The surface this nanobody covers on its target, an ABC transporter ATPase from Sphingobacteriaceae, is assembled from strands, helices and loops, and mixes hydrophobic side chains with charged ones. All structures and changes in binding described here are computed, and none has been checked by experiment.

Target sequence: MQRIWIYQASRELTDGEATRILAELEKFTSQWRAHGTPLAAKAEVRHRRFVILMVDDTVAPPSGCSIDKSVHLLKEIEQELGISLFDRLQVAYRDAGVIKAVPQQEFEQLIRVGKVTGDTVVFNNLVASYPELATHWEVPLRESWHARVFLAER

Starting nanobody: QVQLVESGGGSVQPGGSLRLSCVVSGYTFNIYYVGWFRQVPGKGLEWVSGILPESGSTYYADSVKGRFTISQDNAKNTVYLQMNSLKPEDTAMYYCAALDIDFYYKRLKEYWGKGTQVTVSS

A model of the two together, with the target as the first chain:
């Protein structure tokens, strides 16, 4: 399985920031190992908002320690750029094609005033494999795990 | 094994108050959301209230807004539902449910308690 981890930035990145993050992650993935075995890994930055790590675990599976090392690097990037990559309360969605991200309280208010509906596309950052990015990453709110939190008719 | 145990139900007259507790025990990754739901026999589940433990944000169904207050005590792994100004239509079995999310291993699990009965009658 081509396993992925999606980390959502608390703000839109500049082109320079996205390039810098990708360079740091590519250096990391080139040296990334589990139990002494090199991981078949790559990194992406999509939409100047999402940092994605991928490991092809059919070559070598990642370990808990190897995942922890990737988290430590991401924490360093947070400090360097003054951003959050681990805020689970930020909700990313599309508003007329434009990607926005807001805290859960603001997202709830957007639903209450009708600016966000069950048809609004949200980003499911819990997708586990690279092929799922094409089909299950961007989904209507009503079909996402977010609906269990935000839609009263659950 | 994760368990949610509700308590605090009982019988009360209209206008009375009860406080429900939902105690979460066992190994969890990260409880993202805890909700209270209620059910009258022969009817579907009705969402009542919810809380996001990390931020403390709370949510209420219109039917209970201003009368019910959800709160948490993280030291006791407990979520409370303070129910004031109770009405006969609040009579139901009350359940707590939790969404437990492992963002590293991409696991989402939903846990339900066995329920606690609330009866409001004169």
């Amino acid at each position: 399985m081509q396993r992925i981890w999606i980390y959502q930035a608390s703000r839109e990145l500049t082109d320079g920031e996205a390039t810098r993050i990708l360079a740091e992650l590519e250096k990391f993935t080139s040296q990334w190992r589990a139990h002494g075995t090199p991981l078949a890994a790559k990194a992406e930055v999509r939409h100047r908002r999402f940092v994605i790590l991928m490991v092809d675990d059919t070559v070598a599976p990642p370990s808990g320690c190897s995942i922890d090392k990737s988290v430590h690097l991401l924490k360093e990037i947070e400090q360097e750029l003054g951003i959050s990559l681990f805020d689970r309360l930020q909700v990313a969605y599309r508003d007329a094609g434009v990607i926005k991200a807001v805290p859960q309280q603001e997202f709830e208010q957007l639903i209450r005033v009708g600016k966000v509906t069950g048809d609004t596309v949200v980003f499911n950052n819990l997708v586990a494999s690279y092929p799922e990015l094409a089909t299950h990453w961007e989904v209507p709110l009503r079909e996402s795990w977010h609906a269990r939190v935000f839609l009263a008719e659950r | 094994q994760v368990q949610l145990v509700e308590s605090g139900g009982g019988s009360v007259q209209p206008g009375g108050s009860l406080r429900l507790s939902c105690v979460v025990s066992g190994y969890t990754f990260n409880i993202y959301y805890v909700g209270w739901f209620r059910q009258v026999p022969g009817k579907g589940l009705e969402w009542v209230s919810g809380i996001l433990p990390e931020s403390g944000s709370t949510y209420y169904a219109d039917s209970v807004k201003g009368r019910f207050t959800i709160s948490q005590d993280n030291a006791k792994n407990t979520v409370y539902l303070q129910m004031n100004s109770l009405k006969p239509e609040d009579t139901a079995m009350y359940y707590c449910a939790a969404l437990d999310i492992d963002f590293y291993y991409k696991r989402l699990k939903e846990y339900w308690g066995k329920g606690t009965q609330v009866t409001v009658s004169s």

Numbering runs sequentially along each chain and follows no antibody scheme. Every substitution is in the binder, and each variant is compared with its template, the best design so far.

E54S/S57T, in CDR2, appears to impair predicted binding. In the template, E54 forms a salt bridge with target R88 and rests on L89, while binder S57 hydrogen-bonds to target Q105. The variant cannot be placed reliably. Losing the negative charge may matter, as may threonine's added methyl group, but the two effects cannot be separated. Neither substitution is kept.

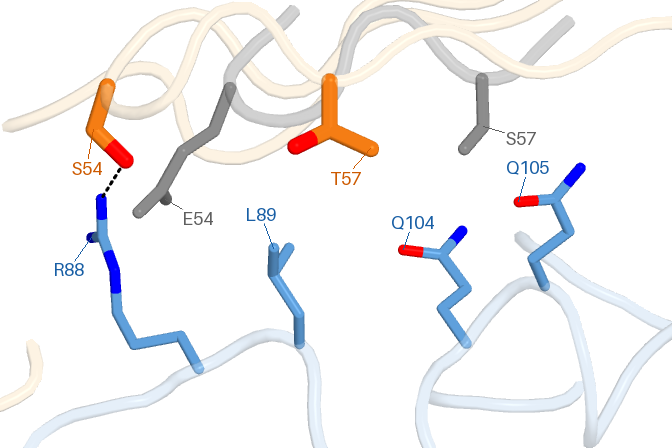
E54S/S57T beside target R88, L89, Q104 and Q105, with old side chains gray, new ones orange and target residues blue. Each close-up shows one of several predicted models, with close polar atoms joined by dashes; the text counts only contacts that most of the models share.

In the presence of L52R, modelled binding appears greatly diminished. This CDR2 leucine lies against target Q104, and with arginine no dependable pose emerges. A long, positive side chain may fit poorly so near target R88. Leucine stays.

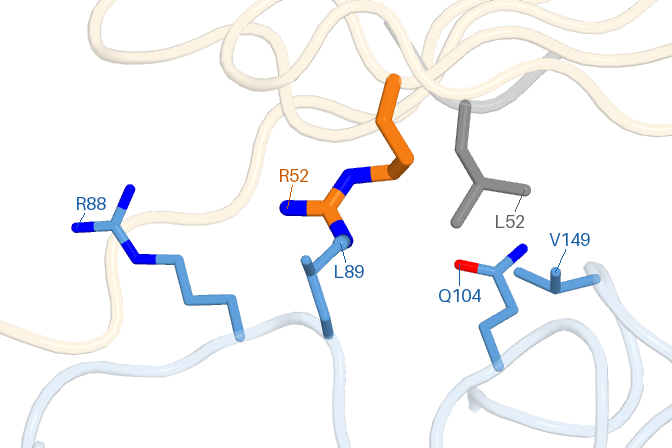
L52R with target R88, L89, Q104 and V149.

Relative to the template, Y32H/L108I makes the predicted interaction much weaker. Y32, in CDR1, nestles among target R88, L89, W145 and V149 and hydrogen-bonds to the R88 backbone. L108, in CDR3, touches target L126 and W145. Either substitution could disturb the packing around W145, but the variant's placement is uncertain. Both are dropped.

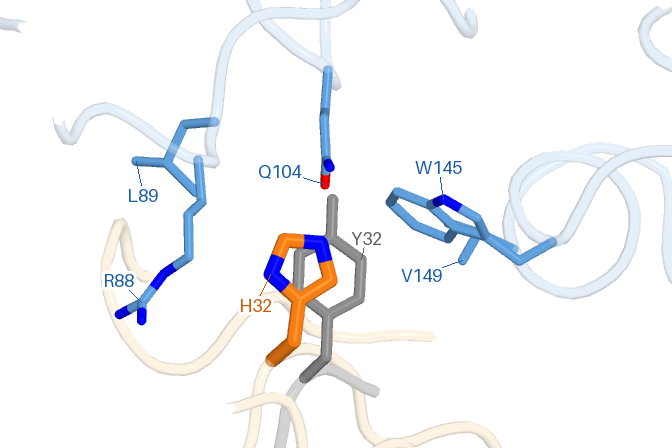
Y32H with target R88, L89, Q104, W145 and V149.

Y32H alone is predicted to impair binding severely, again without a trustworthy pose. It is therefore enough to account for the previous loss, leaving the effect of L108I unknown. Histidine is shorter and more polar than tyrosine, and probably cannot reproduce its combination of packing and hydrogen bonding. Tyrosine remains.

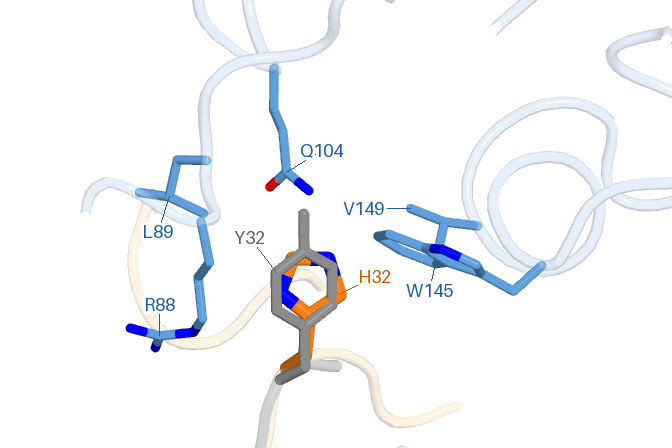
Y32H alone, among target R88, L89, Q104, W145 and V149.

With F103Y/Y105F in CDR3, computed binding appears diminished. The template's F103 leans on target R88 and L126, and its Y105 on target I67. One ring gains a hydroxyl and the other loses one. With no reliable pose, the contacts do not reveal which change hurts, and the template stands.

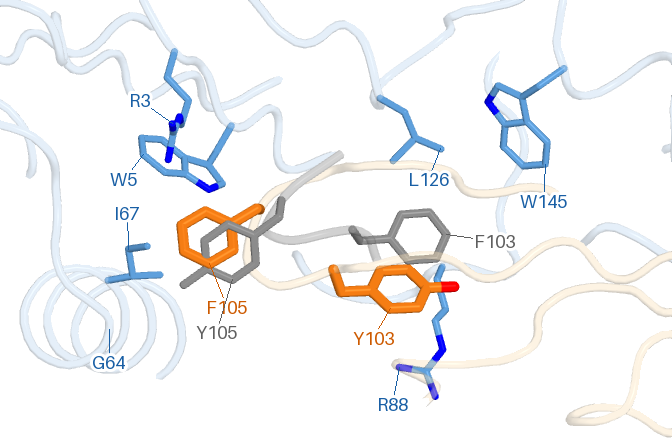
F103Y/Y105F with target residues including I67, R88 and L126.

Compared with the template, K106H makes the predicted interaction stronger. The CDR3 lysine touches target W5, L126 and A128 and hydrogen-bonds to the N125 backbone. Histidine keeps all but the A128 contact, adds packing on target I6 and Y7, and hydrogen-bonds to the I6 backbone, suggesting that a compact polar ring suits this strand.

The pose also shifts: binder S55 and S57 gain hydrogen bonds to target E108, while E54 loses its salt bridge and S57 its bond to target Q105. K106H joins the template.

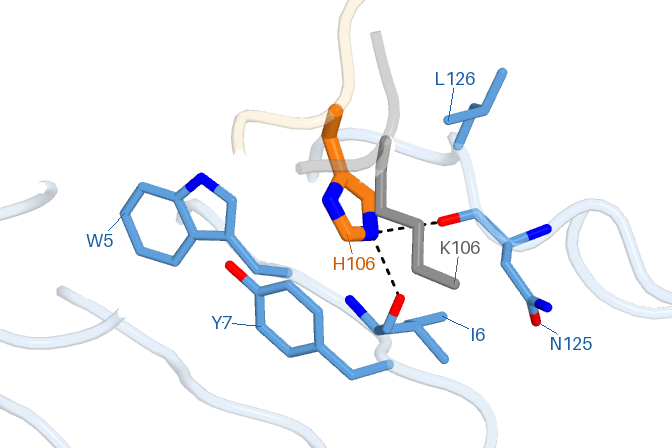
K106H with target W5, I6, Y7, N125 and L126, the old binder laid onto the new pose.

Y59W/L108E appears to improve modelled binding. In CDR2, Y59 hydrogen-bonds to target E108 and touches R154, whereas tryptophan settles on target V149. In CDR3, the new glutamate preserves leucine's packing on target L126 and W145 and adds a salt bridge to R148. The pose moves again, restoring the bridge between binder E54 and target R88. Charge pairing and hydrophobic contact may both contribute, and the substitutions are carried forward together.

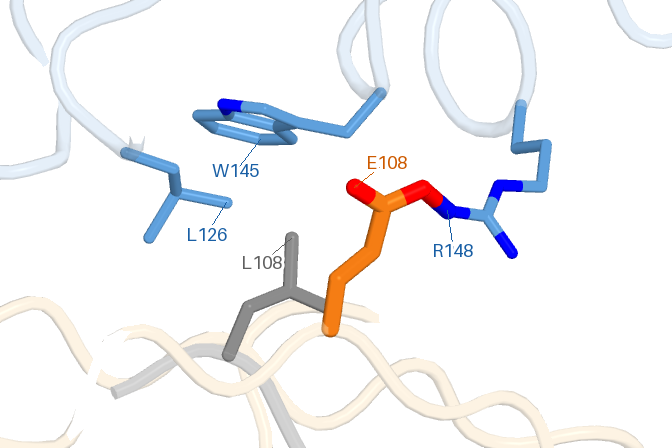
L108E with target L126, W145 and R148.

In the presence of P53T/S57A, predicted binding appears sharply reduced. Both sites are in CDR2, where S57 now hydrogen-bonds to target Q104, something alanine's side chain cannot do. P53 has no consistent target contact but may hold the loop in shape. No convincing pose is available to test either idea, and the pair is discarded.

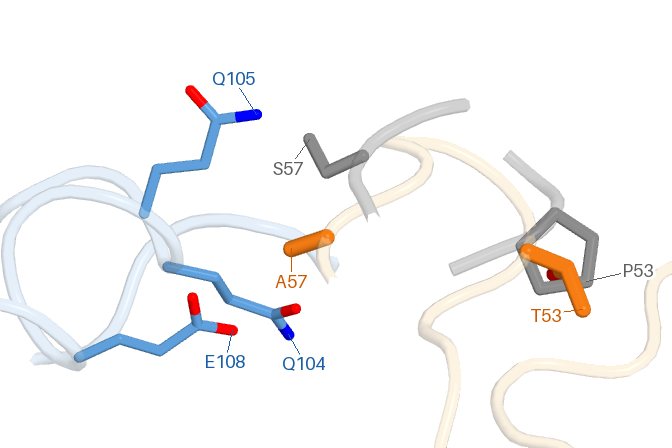
P53T/S57A with target Q104, Q105 and E108.

Relative to the template, E54Y/S55Y makes the computed interaction far weaker. Both original CDR2 residues touch target L89, with E54 bridging to target R88 and S55 hydrogen-bonding to target Q104. Adjacent tyrosines remove the charge and may crowd the site, although their placement is unresolved. The template is unchanged.

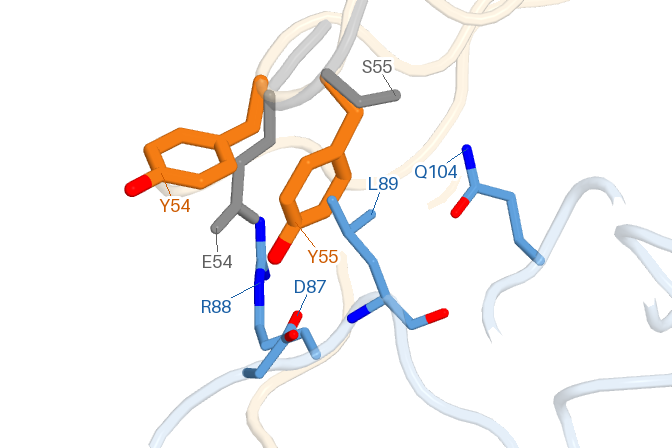
E54Y/S55Y laid onto the earlier design's pose, with target D87, R88, L89 and Q104.

Y32Q/Y104F is expected to impair binding heavily. Glutamine removes the CDR1 ring that sits among target R88, L89, W145 and V149. Y104, in CDR3, lies on target I67 and V71 and hydrogen-bonds to D68 and the G64 backbone, bonds for which phenylalanine lacks the hydroxyl. Either loss could explain why the variant finds no settled pose, and neither substitution is retained.

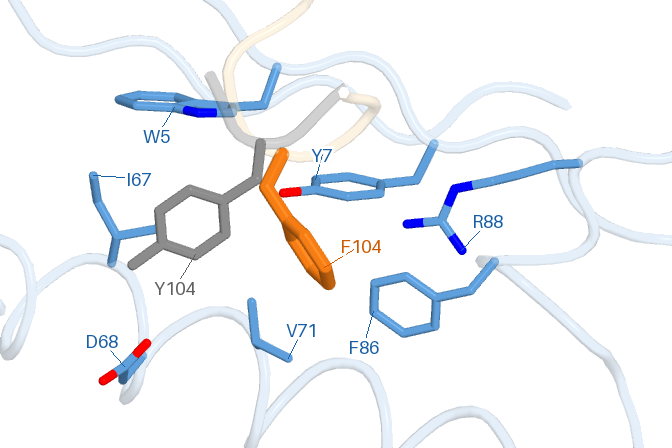
Y104F with target residues including W5, I67, D68 and V71.

With L99R/I101V in CDR3, modelled binding appears greatly diminished. L99 rests against target R148, so arginine would plausibly bring like charges together. Binder I101 covers target L126 and W145, which the shorter valine may reach less well. Both explanations are tentative without a reliable structure, and the variant is set aside.

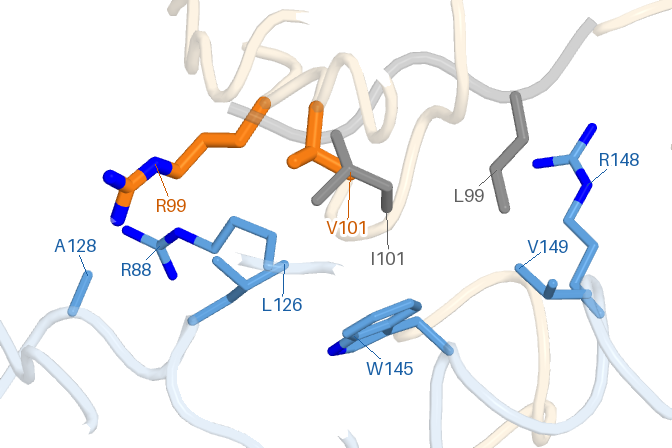
L99R/I101V with target residues including L126, W145 and R148.

Against the template, Y32L/S55D makes the predicted interaction much weaker. Leucine still touches target R88, L89 and W145, but loses tyrosine's contact with V149 and its hydrogen bond to the R88 backbone. Aspartate keeps serine's contacts with target L89 and Q104. This points toward binder position 32, in line with Y32H, though the added charge could also be costly. Neither is adopted.

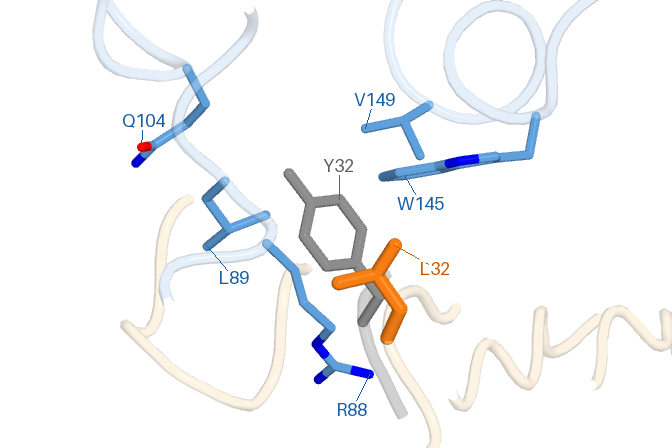
Y32L with target R88, L89, Q104, W145 and V149.

S57Y/F103H appears to improve predicted binding greatly. In CDR2, serine's hydrogen bond to target Q104 gives way to a tyrosine that lies along the helix at Q105 and E108 and hydrogen-bonds to the latter. In CDR3, phenylalanine touches target R88, N125 and L126, whereas histidine meets W5 and Y7 and hydrogen-bonds to the I6 backbone. Elsewhere, binder Y32 switches its hydrogen bond from target R88 to Q104, and framework F37 reaches target R154. Each new ring combines packing with a polar bond, which may explain the gain, but the credit cannot be divided. Both enter the template.

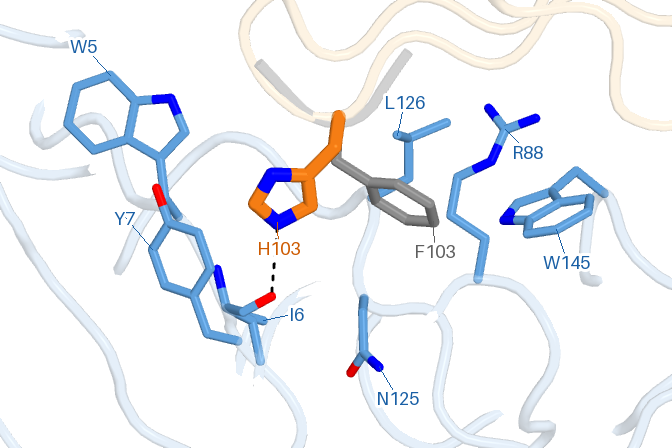
F103H with target residues including W5, I6, Y7, R88 and L126.

In the presence of L52F/I101T, computed binding appears much reduced. Phenylalanine in CDR2 touches target Q104 just as leucine does. Threonine in CDR3 only grazes target R88, giving up isoleucine's backbone hydrogen bond to it and the packing on L126 and W145. Binder N30 and Y32 lose hydrogen bonds too. A small polar residue probably suits that hydrophobic patch poorly, though the bulkier F52 may share the blame. The template is retained.

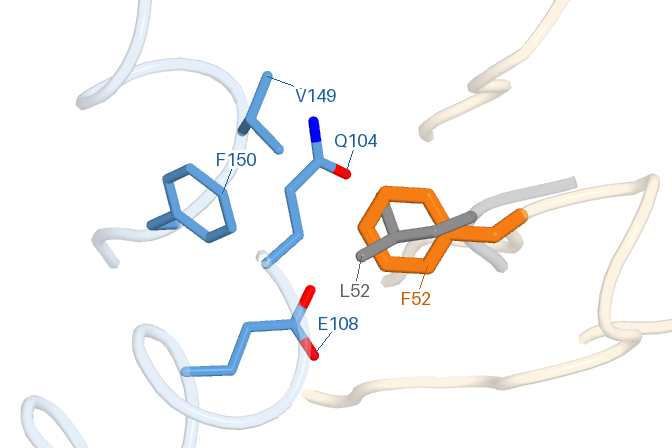
L52F with target Q104, E108, V149 and F150.

Relative to the template, Y57T/Y104F makes the modelled interaction far weaker. Threonine removes the ring lying on target Q105 and E108. Binder Y104 now rests on target I67 and V71 and bonds to R3 and W5 through its backbone, contacts that phenylalanine could in principle keep. The variant has no credible pose, however, so neither substitution can be cleared, and both are dropped.

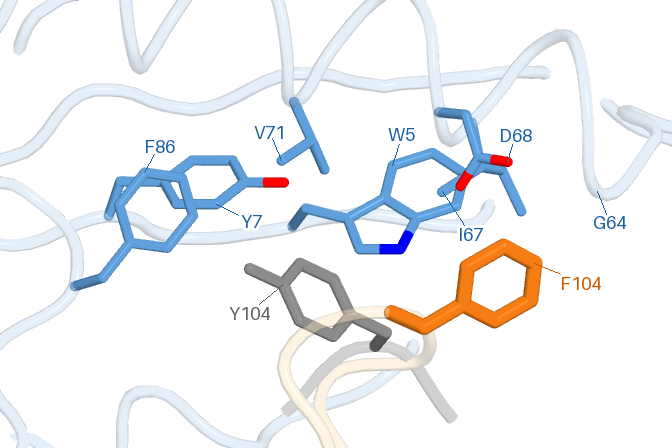
Y104F with target residues including W5, G64, I67 and V71.

The best design overall carries S57Y/Y59W/F103H/K106H/L108E. Its interface is modelled with confidence, and it is predicted to bind far better than the starting nanobody.

Final sequence: QVQLVESGGGSVQPGGSLRLSCVVSGYTFNIYYVGWFRQVPGKGLEWVSGILPESGYTWYADSVKGRFTISQDNAKNTVYLQMNSLKPEDTAMYYCAALDIDHYYHREKEYWGKGTQVTVSS

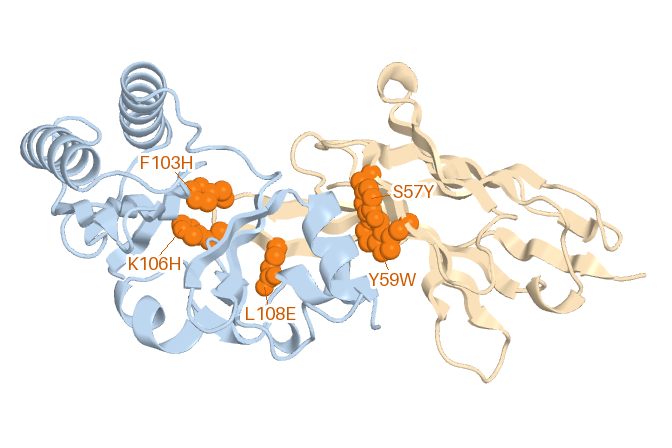
The whole final complex, with the target pale blue, the binder pale orange and side chains that differ from the start as orange spheres.

The predictions favor a binder that covers the target's hydrophobic patch at L126, W145 and V149, using tyrosine at binder position 32, isoleucine at 101 and tryptophan at 59. They also favor rings that both pack and hydrogen-bond: histidines at 103 and 106 along the target strand from R3 to Y7, and tyrosine at 57 against target Q105 and E108. Binder Y104 covers target I67 and V71, binder L52 and S55 meet target Q104, and glutamates at 54 and 108 pair with target R88 and R148.

The predictions argue against replacing binder Y32 or putting arginine at 52. Those lessons and the benefit of H106 rest on single substitutions, so they are the firmest. The paired variants suggest also avoiding positive charge at 99, smaller side chains at 57 and 101, bulky rings at 54 and 55, and the loss of P53 or the Y104 hydroxyl.